# Designing a nanobody against a rhodanese-like protein

The target is a rhodanese-like domain-containing protein from Clostridiaceae.

Target sequence: MYKDIDITESIKLIDENKDLIILDVRTEEEYKEDGYIKNAKLIPLGRLLFSIDELDGYEDSPILVYCRRGSRSMQACEILEDNGFTELYNMMGGFSKLVNEGPKELWNK

Starting nanobody, numbered sequentially along its chain: QVQLVESGGALVQPGGSLRLSCAASGFTVSSFTSRWYRQAPGKEREWVAGMLVKGNFISYEDSVKGRFTISRDDARNTVYLQMNSLKPEDTAVYYCNVRSRRKYWGQGTQVTVSS

Here is the predicted structure of the unmutated complex.
């Protein structure tokens, strides 16, 4: 079961968990052009079932999943849950809200 | 005790169709994400199609999209791959895979598309 968390909770999770897996499920173009959360691993939603084995060994690790606004990442959480991942957080508001409301040091452009 | 067995591979002409079956024993296939992979001679194994446990989220590799269909029959504990409009580049050993926290693989079934 995944949890929807807001930007404030997401920032706290990132700050308090240096071993947090941050999963970006946007397109490669969004990643390159709009910036990304530091240390995020990029697996676009359309390739997630293809590439999910890249997450082997992290099935019980905390994973924060984000996209541009939160809908693709919700779908990604469903995919991950069905594949045995047990601690999933969906970042509500996505990268757009983080850029507008969050600390600039959490992301790169 | 736990086994996936693929069947239905054959020699077919270009443009033909085949249906591959993947019968599971020792576990309930509908509790896993179901996937099909293929490996052509001299190439690495590549993902072909996948289907989630619940809901109807299904995804395909680009070169097979629109030609191949993954499906599941829960009563028969079997996963299928319907392959239409087959091309010589579809020639490969096709492997069934299931994934949750554990992964299981079948032995493979050979598909050859040749005139």
């Amino acid at each position: 079961m995944y949890k929807d968390i807001d930007i404030t909770e997401s920032i706290k999770l990132i700050d308090e968990n240096k071993d947090l897996i941050i999963l970006d499920v946007r397109t490669e173009e969004e990643y390159k052009e709009d910036g990304y959360i530091k240390n995020a691993k990029l697996i676009p939603l359309g390739r997630l079932l293809f590439s999910i084995d890249e997450l082997d060994g992290y099935e019980d690790s905390p994973i924060l999943v984000y996209c541009r606004r939160g809908s693709r990442s919700m779908q990604a959480c469903e995919i991950l849950e069905d594949n045995g991942f047990t601690e999933l957080y969906n970042m509500m508001g996505g990268f757009s809200k983080l850029v507008n409301e969050g600390p600039k040091e959490l992301w790169n452009k | 005790q736990v086994q996936l067995v693929e069947s239905g591979g054959a020699l077919v002409q270009p443009g033909g169709s085949l249906r591959l079956s993947c019968a599971a024993s020792g576990f309930t296939v509908s509790s896993f994400t179901s996937r099909w992979y293929r490996q052509a001679p001299g190439k690495e194994r590549e993902w072909v199609a996948g289907m989630l446990v619940k809901g109807n989220f299904i995804s395909y590799e680009d070169s097979v999209k629109g030609r191949f269909t993954i499906s599941r029959d829960d009563a028969r504990n079997t996963v299928y791959l319907q392959m239409n409009s087959l091309k010589p580049e579809d020639t490969a050993v096709y492997y069934c895979n299931v994934r949750s926290r554990r992964k299981y693989w079948g032995q493979g079934t050979q598909v050859t598309v040749s005139s």

Nothing here is measured in a lab: every structure and every effect on binding is a computed prediction.

## CDR3 and the CDR2 phenylalanine

Q: In the binder's CDR3, Arg99 forms salt bridges with the target's Asp53, Asp56 and Glu59 and rests against its Asn83. Neighboring Arg101 pairs with target Asp60 and hydrogen-bonds to the backbone of Gly84. Does predicted binding survive R99S+R101K intact?

A: No, it weakens sharply, and the complex can no longer be modelled reliably. Serine has no charge to offer the acidic residues, and lysine has fewer hydrogen-bond donors than arginine. Either could matter, but this design cannot separate them.

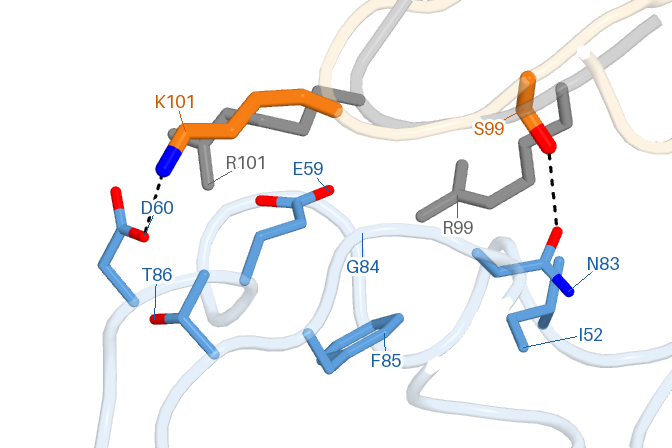
R99S+R101K near target Glu59, Asp60 and Gly84, with old side chains in gray, new ones in orange and target residues in blue. In every panel, a dashed line is a polar contact in that particular model; the text follows the consensus of the predictions, so the two can differ.

Q: The binder's Phe57, in CDR2, lies against target Leu49, Gln75 and Ile79. Does F57L represent a predicted improvement?

A: No, modelled binding is neither better nor worse. Leucine keeps only the Ile79 contact, which suggests that a smaller hydrophobic side chain is enough here. The parent sequence, meaning the best design so far, keeps phenylalanine.

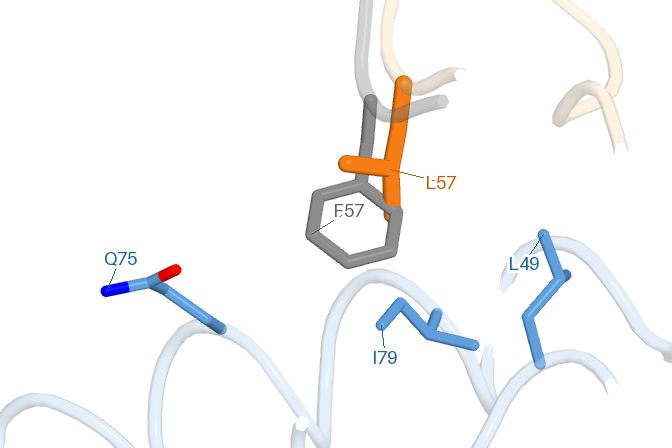
F57L beside target Leu49, Gln75 and Ile79.

Q: Ser100, in the binder's CDR3, only grazes target Asp82, Asn83 and Gly84. Is the binder improved by S100A?

A: It appears not; predicted binding hardly changes. Alanine grazes the same residues while a few contacts shift elsewhere, so the serine hydroxyl seems dispensable. The substitution is not kept.

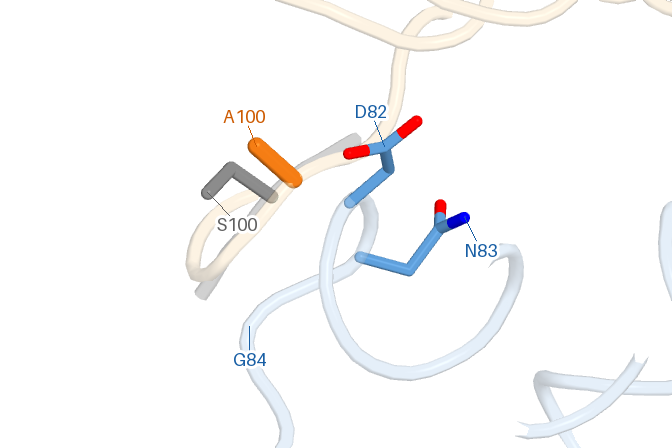
S100A next to target Asp82, Asn83 and Gly84.

Q: Farther along CDR3, the binder's Lys103 makes salt bridges to target Asp53 and Asp56. Does K103S raise, lower or preserve predicted binding?

A: It lowers it. Serine just brushes Asp53, and binder Phe57 also loses touch with target Gln75. A short, neutral side chain probably cannot replace a positive charge that reaches both aspartates.

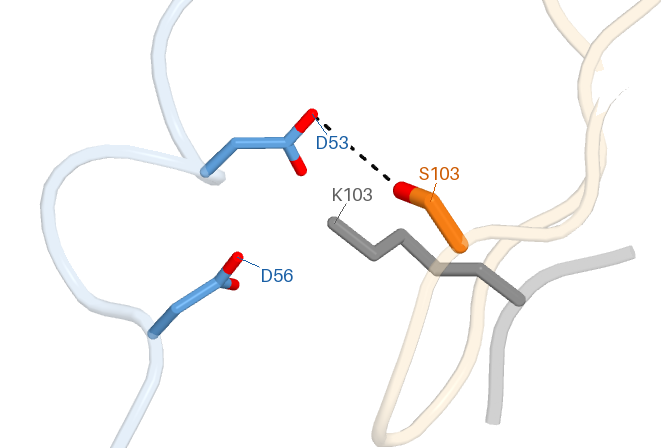
K103S facing target Asp53 and Asp56.

## CDR2, facing target Leu49 and Asp82

Q: The binder's Gly50, in CDR2, makes only glancing contact with target Leu49. Would the G50T variant be expected to outcompete the parent sequence?

A: No, it is predicted to lose by a wide margin. Threonine gains no real contact, while binder Trp47 loses target Leu49 and binder Phe57 loses target Gln75. The added bulk may disturb how these neighbors sit.

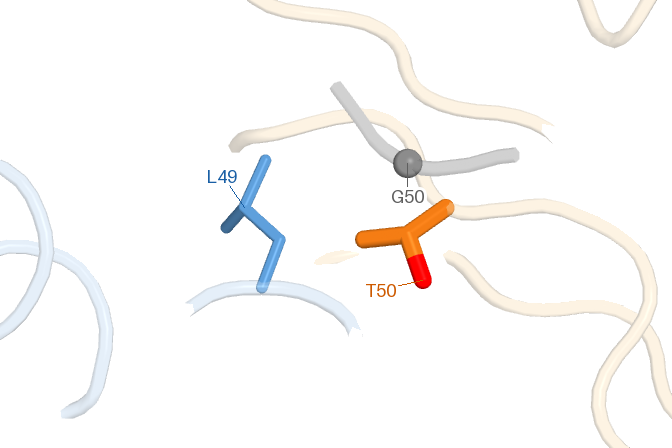
G50T beside target Leu49.

Q: Close to Gly50 and its light touch on target Leu49, the binder's Leu52 leans on target Ile79. In short, what is the expected effect of G50N+L52F?

A: It is expected to diminish binding severely, and no dependable binding arrangement emerges. Both substitutions add bulk, so crowding is plausible, though neither can be blamed individually.

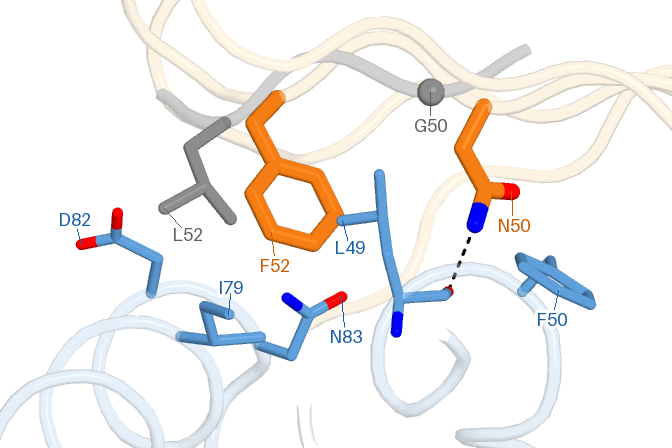
G50N+L52F among target Leu49, Phe50, Ile79, Asp82 and Asn83.

Q: Val53, in the binder's CDR2, scarcely reaches target Asp82. Does predicted binding survive V53H intact?

A: Yes, and it improves. Histidine settles against Asp82, and a longer, polar side chain is probably a better neighbor for a carboxylate than valine is. V53H joins the parent sequence.

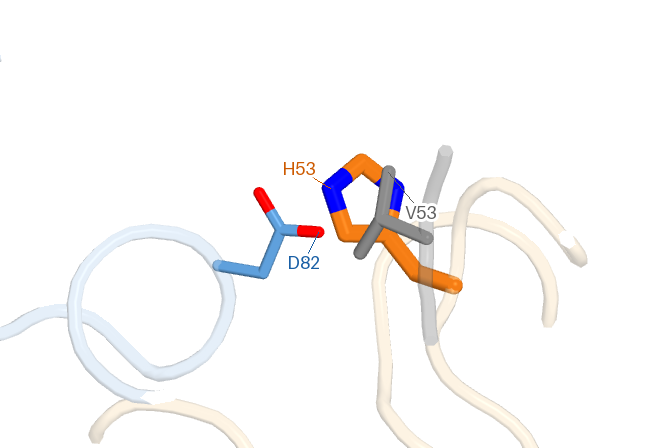
V53H alongside target Asp82.

Q: The binder's Lys54, in CDR2, now only skims target Asp82, while its Arg101 still holds target Asp60 and the Gly84 backbone. Does K54H+R101Y represent a predicted improvement?

A: No, a large regression. His54 stays at the fringe of Asp82, and Tyr101 merely brushes target Asn83 and Gly84. Losing the arginine's salt bridge and hydrogen bond is the most visible cost, but His54 may contribute too.

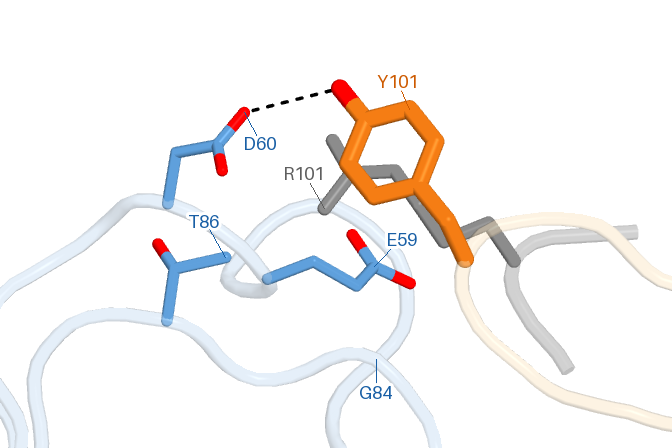
The R101Y substitution near target Glu59, Asp60, Gly84 and Thr86.

Q: The binder's Phe32, in CDR1, has no lasting contact with the target, and its His53 rests on target Asp82. Is the binder improved by F32Y+H53R?

A: It appears not; predicted binding stays about level. Tyr32 makes no steady contact either. Arg53 stays against Asp82 and adds a salt bridge and a backbone hydrogen bond, so a richer set of contacts need not mean a better design. Neither substitution is adopted.

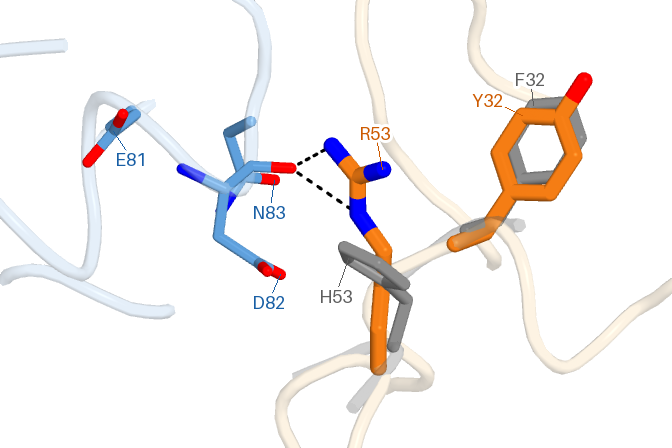
F32Y+H53R, with target Glu81, Asp82 and Asn83.

Q: The binder's Lys54 lies at the very edge of target Asp82. Does K54T raise, lower or preserve predicted binding?

A: It preserves it. Threonine is just as peripheral, and binder Leu52 loses a contact with Asp82 at no apparent cost. This lysine's charge seems to matter little, and the parent sequence stays as it is.

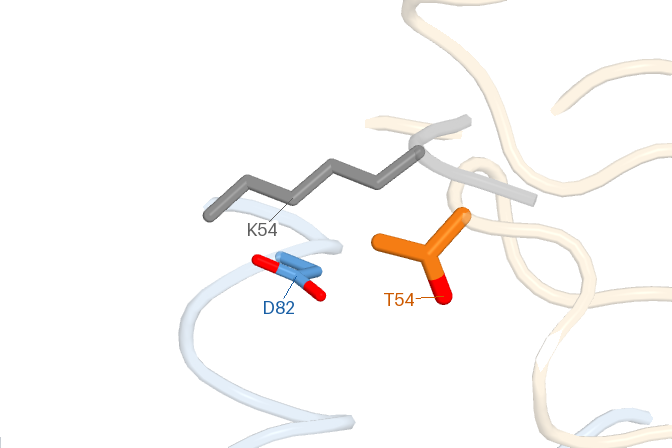
K54T near target Asp82.

Q: The binder's Gly50 still makes only slight contact with target Leu49. Would the G50V variant be expected to outcompete the parent sequence?

A: No, it is predicted to lose heavily, with no trustworthy placement on the target. Polar threonine and nonpolar valine both fare badly, which points to a lack of room or a backbone that needs glycine.

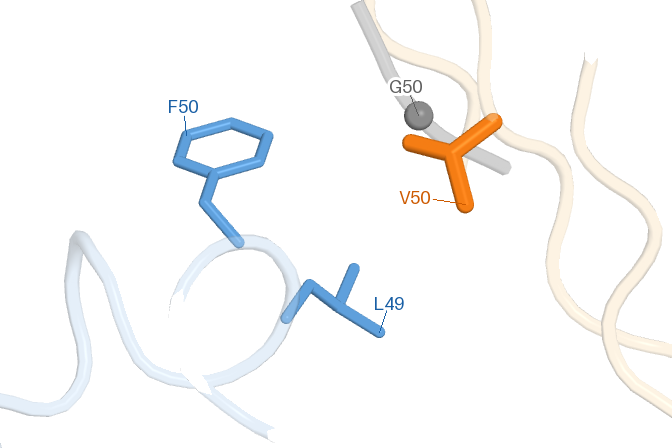
G50V beside target Leu49 and Phe50.

## The binder's charged side chains

Q: The binder's Arg101 links target Asp60 with the backbone of Gly84. What is the expected effect of R101Y alone?

A: It is expected to diminish binding. Tyrosine only grazes target Asn83 and Gly84, probably because a neutral ring cannot reproduce the arginine's charged, hydrogen-bonding tip. The drop is smaller than with K54H+R101Y, hinting that His54 adds a cost in that pair.

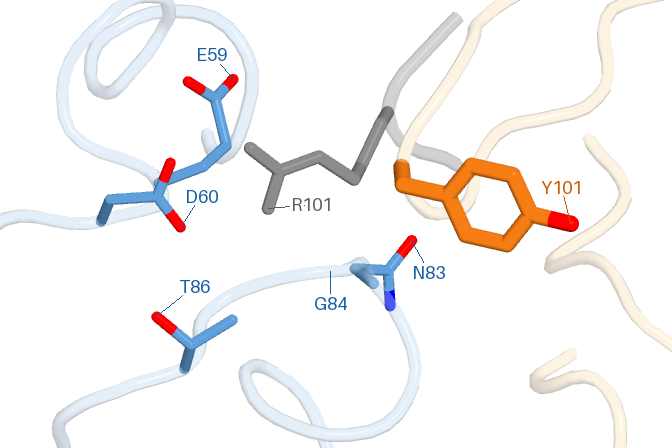
R101Y among target Glu59, Asp60, Asn83, Gly84 and Thr86.

Q: The binder's Arg35, in CDR1, pairs with target Asp53 and hydrogen-bonds to the Leu49 backbone. Its Arg99 bridges to target Asp53, Asp56 and Glu59. Does predicted binding survive R35V+R99S intact?

A: No, it weakens drastically, leaving no credible model of the complex. Removing two positive charges from one acidic patch is the likely cause, though each arginine's share is unknown.

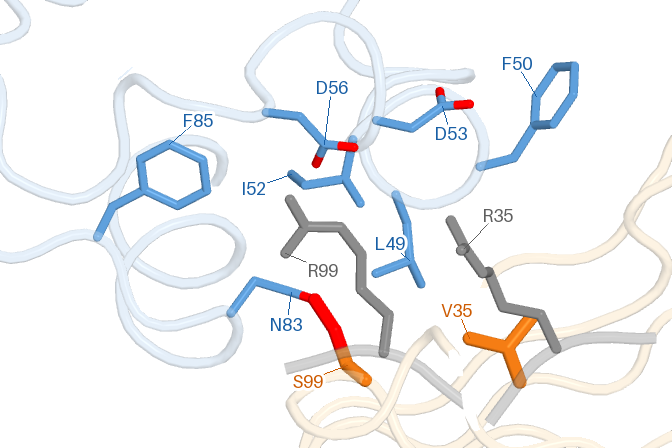
R35V+R99S, with target residues including Leu49, Phe50, Asp53 and Asp56.

Q: The binder's Lys54 skims target Asp82, whereas its Lys103 pairs with target Asp53 and Asp56. Does K54M+K103G represent a predicted improvement?

A: No, a regression. Neither new residue keeps steady contact with the target, and a new hydrogen bond from binder Tyr37 to the backbone of target Phe50 does not compensate. Since K54T is tolerated and K103S is not, position 103 is the likelier culprit.

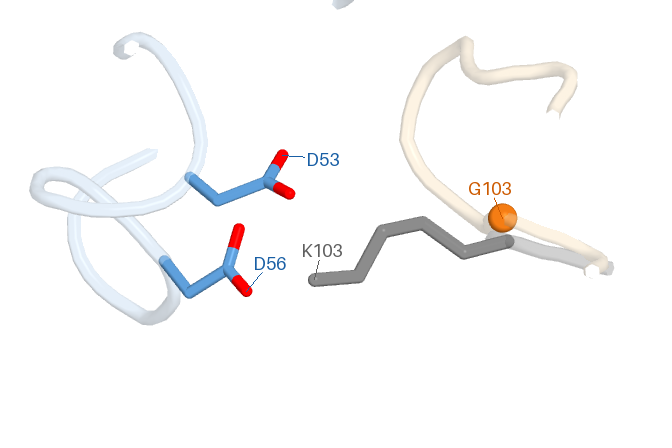
The K103G substitution opposite target Asp53 and Asp56.

## CDR1 and CDR2, around target Leu49

Q: In the binder's CDR2, Gly50 lightly touches target Leu49, and Ser59 brushes target Gly46, Leu49 and Phe50. Is the binder improved by G50N+S59Y?

A: It appears not; predicted binding worsens greatly, and the binder finds no convincing position. This fits the other replacements of Gly50, so it says little about Tyr59 itself.

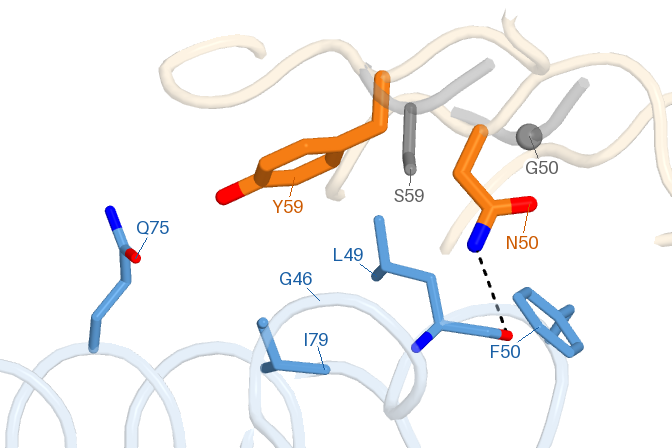
G50N+S59Y, with target Gly46, Leu49, Phe50, Gln75 and Ile79.

Q: The binder's Phe32 has no steady partner on the target, while its Leu52 sits against target Ile79 and Asp82. Does F32Y+L52N raise, lower or preserve predicted binding?

A: It raises it. Tyr32 still makes no lasting contact, and Asn52 only skims target Leu49 and Asp82. The gains appear elsewhere: binder Phe57 meets target Leu45, and binder Ser59 hydrogen-bonds to the backbone of target Gly46. CDR2 may be settling into a better fit, but neither substitution is tested alone, so the credit stays with the pair. Both join the parent sequence.

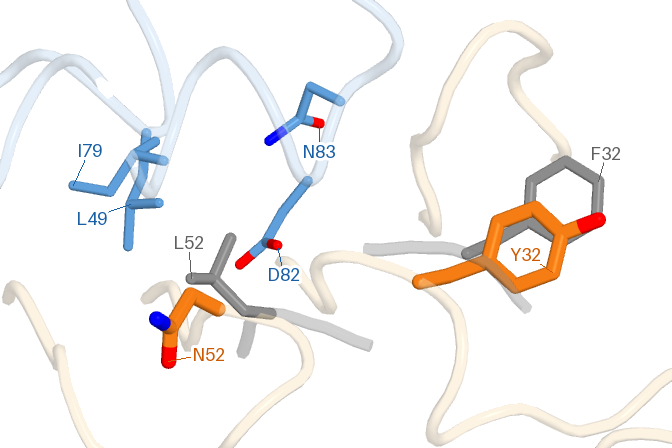
F32Y+L52N, with target Leu49, Ile79, Asp82 and Asn83.

Q: Thr33, in the binder's CDR1, hydrogen-bonds to target Asn83. Would the T33N variant be expected to outcompete the parent sequence?

A: No, it is predicted to fall far behind. Asparagine loses the hydrogen bond and only brushes target Leu49 and Asn83. Being polar is apparently not enough; the bond probably depends on exactly where threonine holds its hydroxyl.

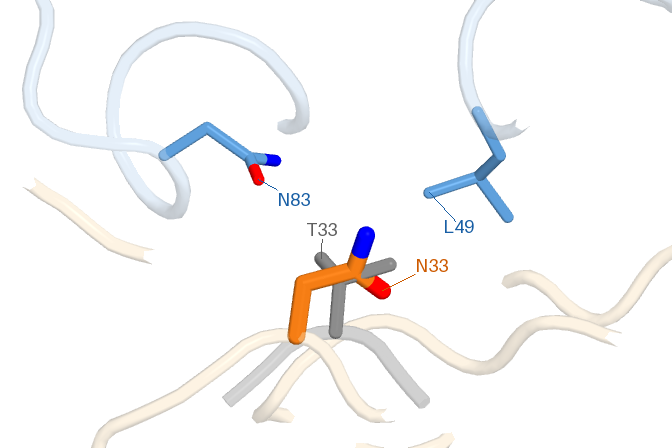
T33N between target Leu49 and Asn83.

## CDR3 and the target's aspartates

Q: The binder's Lys103 still forms salt bridges with target Asp53 and Asp56. What is the expected effect of K103F?

A: It is expected to diminish binding greatly. Phenylalanine lies against both aspartates but offers them no charge or hydrogen bond. Together with the serine and glycine designs, this suggests that the site needs a positive charge and that bulk is no replacement.

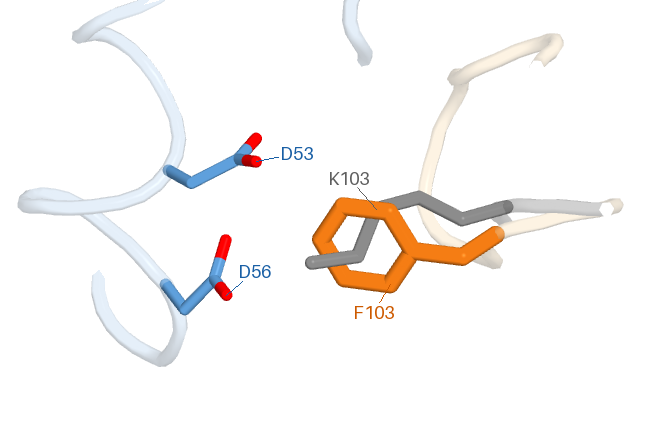
K103F against target Asp53 and Asp56.

Q: The binder's Gly50 grazes target Leu49 and Phe50, and its Arg101 engages target Asp60 and the Gly84 backbone. Does predicted binding survive G50L+R101N intact?

A: No, it weakens dramatically, and the binder cannot be placed with confidence. Both positions are sensitive in earlier designs, so added bulk at 50 and lost charge at 101 may each contribute.

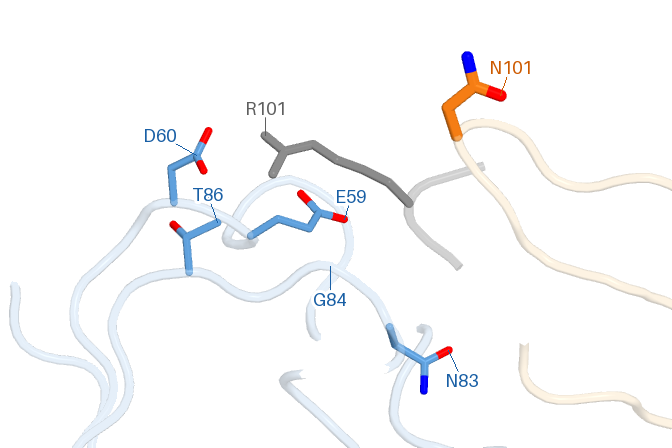
R101N, with the variant laid onto the earlier design's pose, near target Glu59, Asp60, Asn83, Gly84 and Thr86.

## What this target wants

The best design carries F32Y+L52N+V53H. It is predicted to bind far better than the starting nanobody, with a confidently modelled interface.

Its sequence: QVQLVESGGALVQPGGSLRLSCAASGFTVSSYTSRWYRQAPGKEREWVAGMNHKGNFISYEDSVKGRFTISRDDARNTVYLQMNSLKPEDTAVYYCNVRSRRKYWGQGTQVTVSS

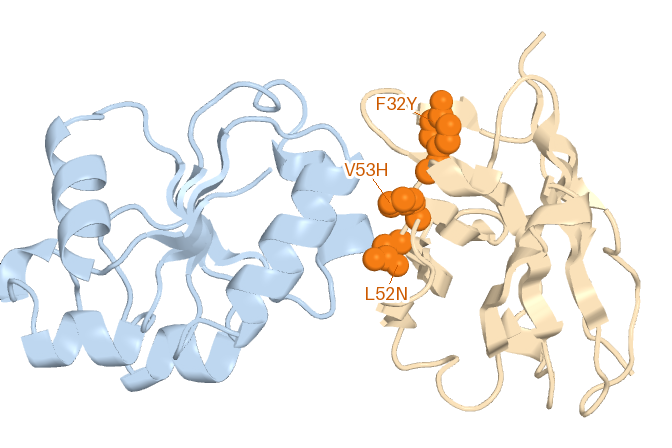
The whole final complex, with the target in pale blue, the binder in pale orange and the side chains that differ from the start as orange spheres.

The predictions favor long, positively charged side chains facing the target's acidic residues. Binder Arg35, Arg99 and Lys103 converge on target Asp53, with Arg99 and Lys103 also reaching Asp56 and Arg99 reaching Glu59. Binder Arg101 takes target Asp60 and the Gly84 backbone. Single substitutions support the importance of positions 101 and 103, while the evidence for 35 and 99 comes only from paired changes.

Beside this charged region, the models favor glycine at binder position 50 and a hydrophobic residue at 57, where phenylalanine covers target Leu45, Leu49 and Ile79 and leucine is tolerated in the starting design. The binder's framework Trp47 rests on target Phe50. Hydrogen bonds complete the interface: binder Thr33 to target Asn83, binder His53 to target Asp82, and binder Ser59 to the backbone of target Gly46. Tyr32 and Asn52 are favored as a pair, and positions 54 and 100 each accept a small neutral replacement.

The predictions argue against adding a side chain at binder position 50, exchanging Thr33 for asparagine, or trading the charges that face target Asp53, Asp56, Glu59 and Asp60 for neutral residues, whether small or aromatic.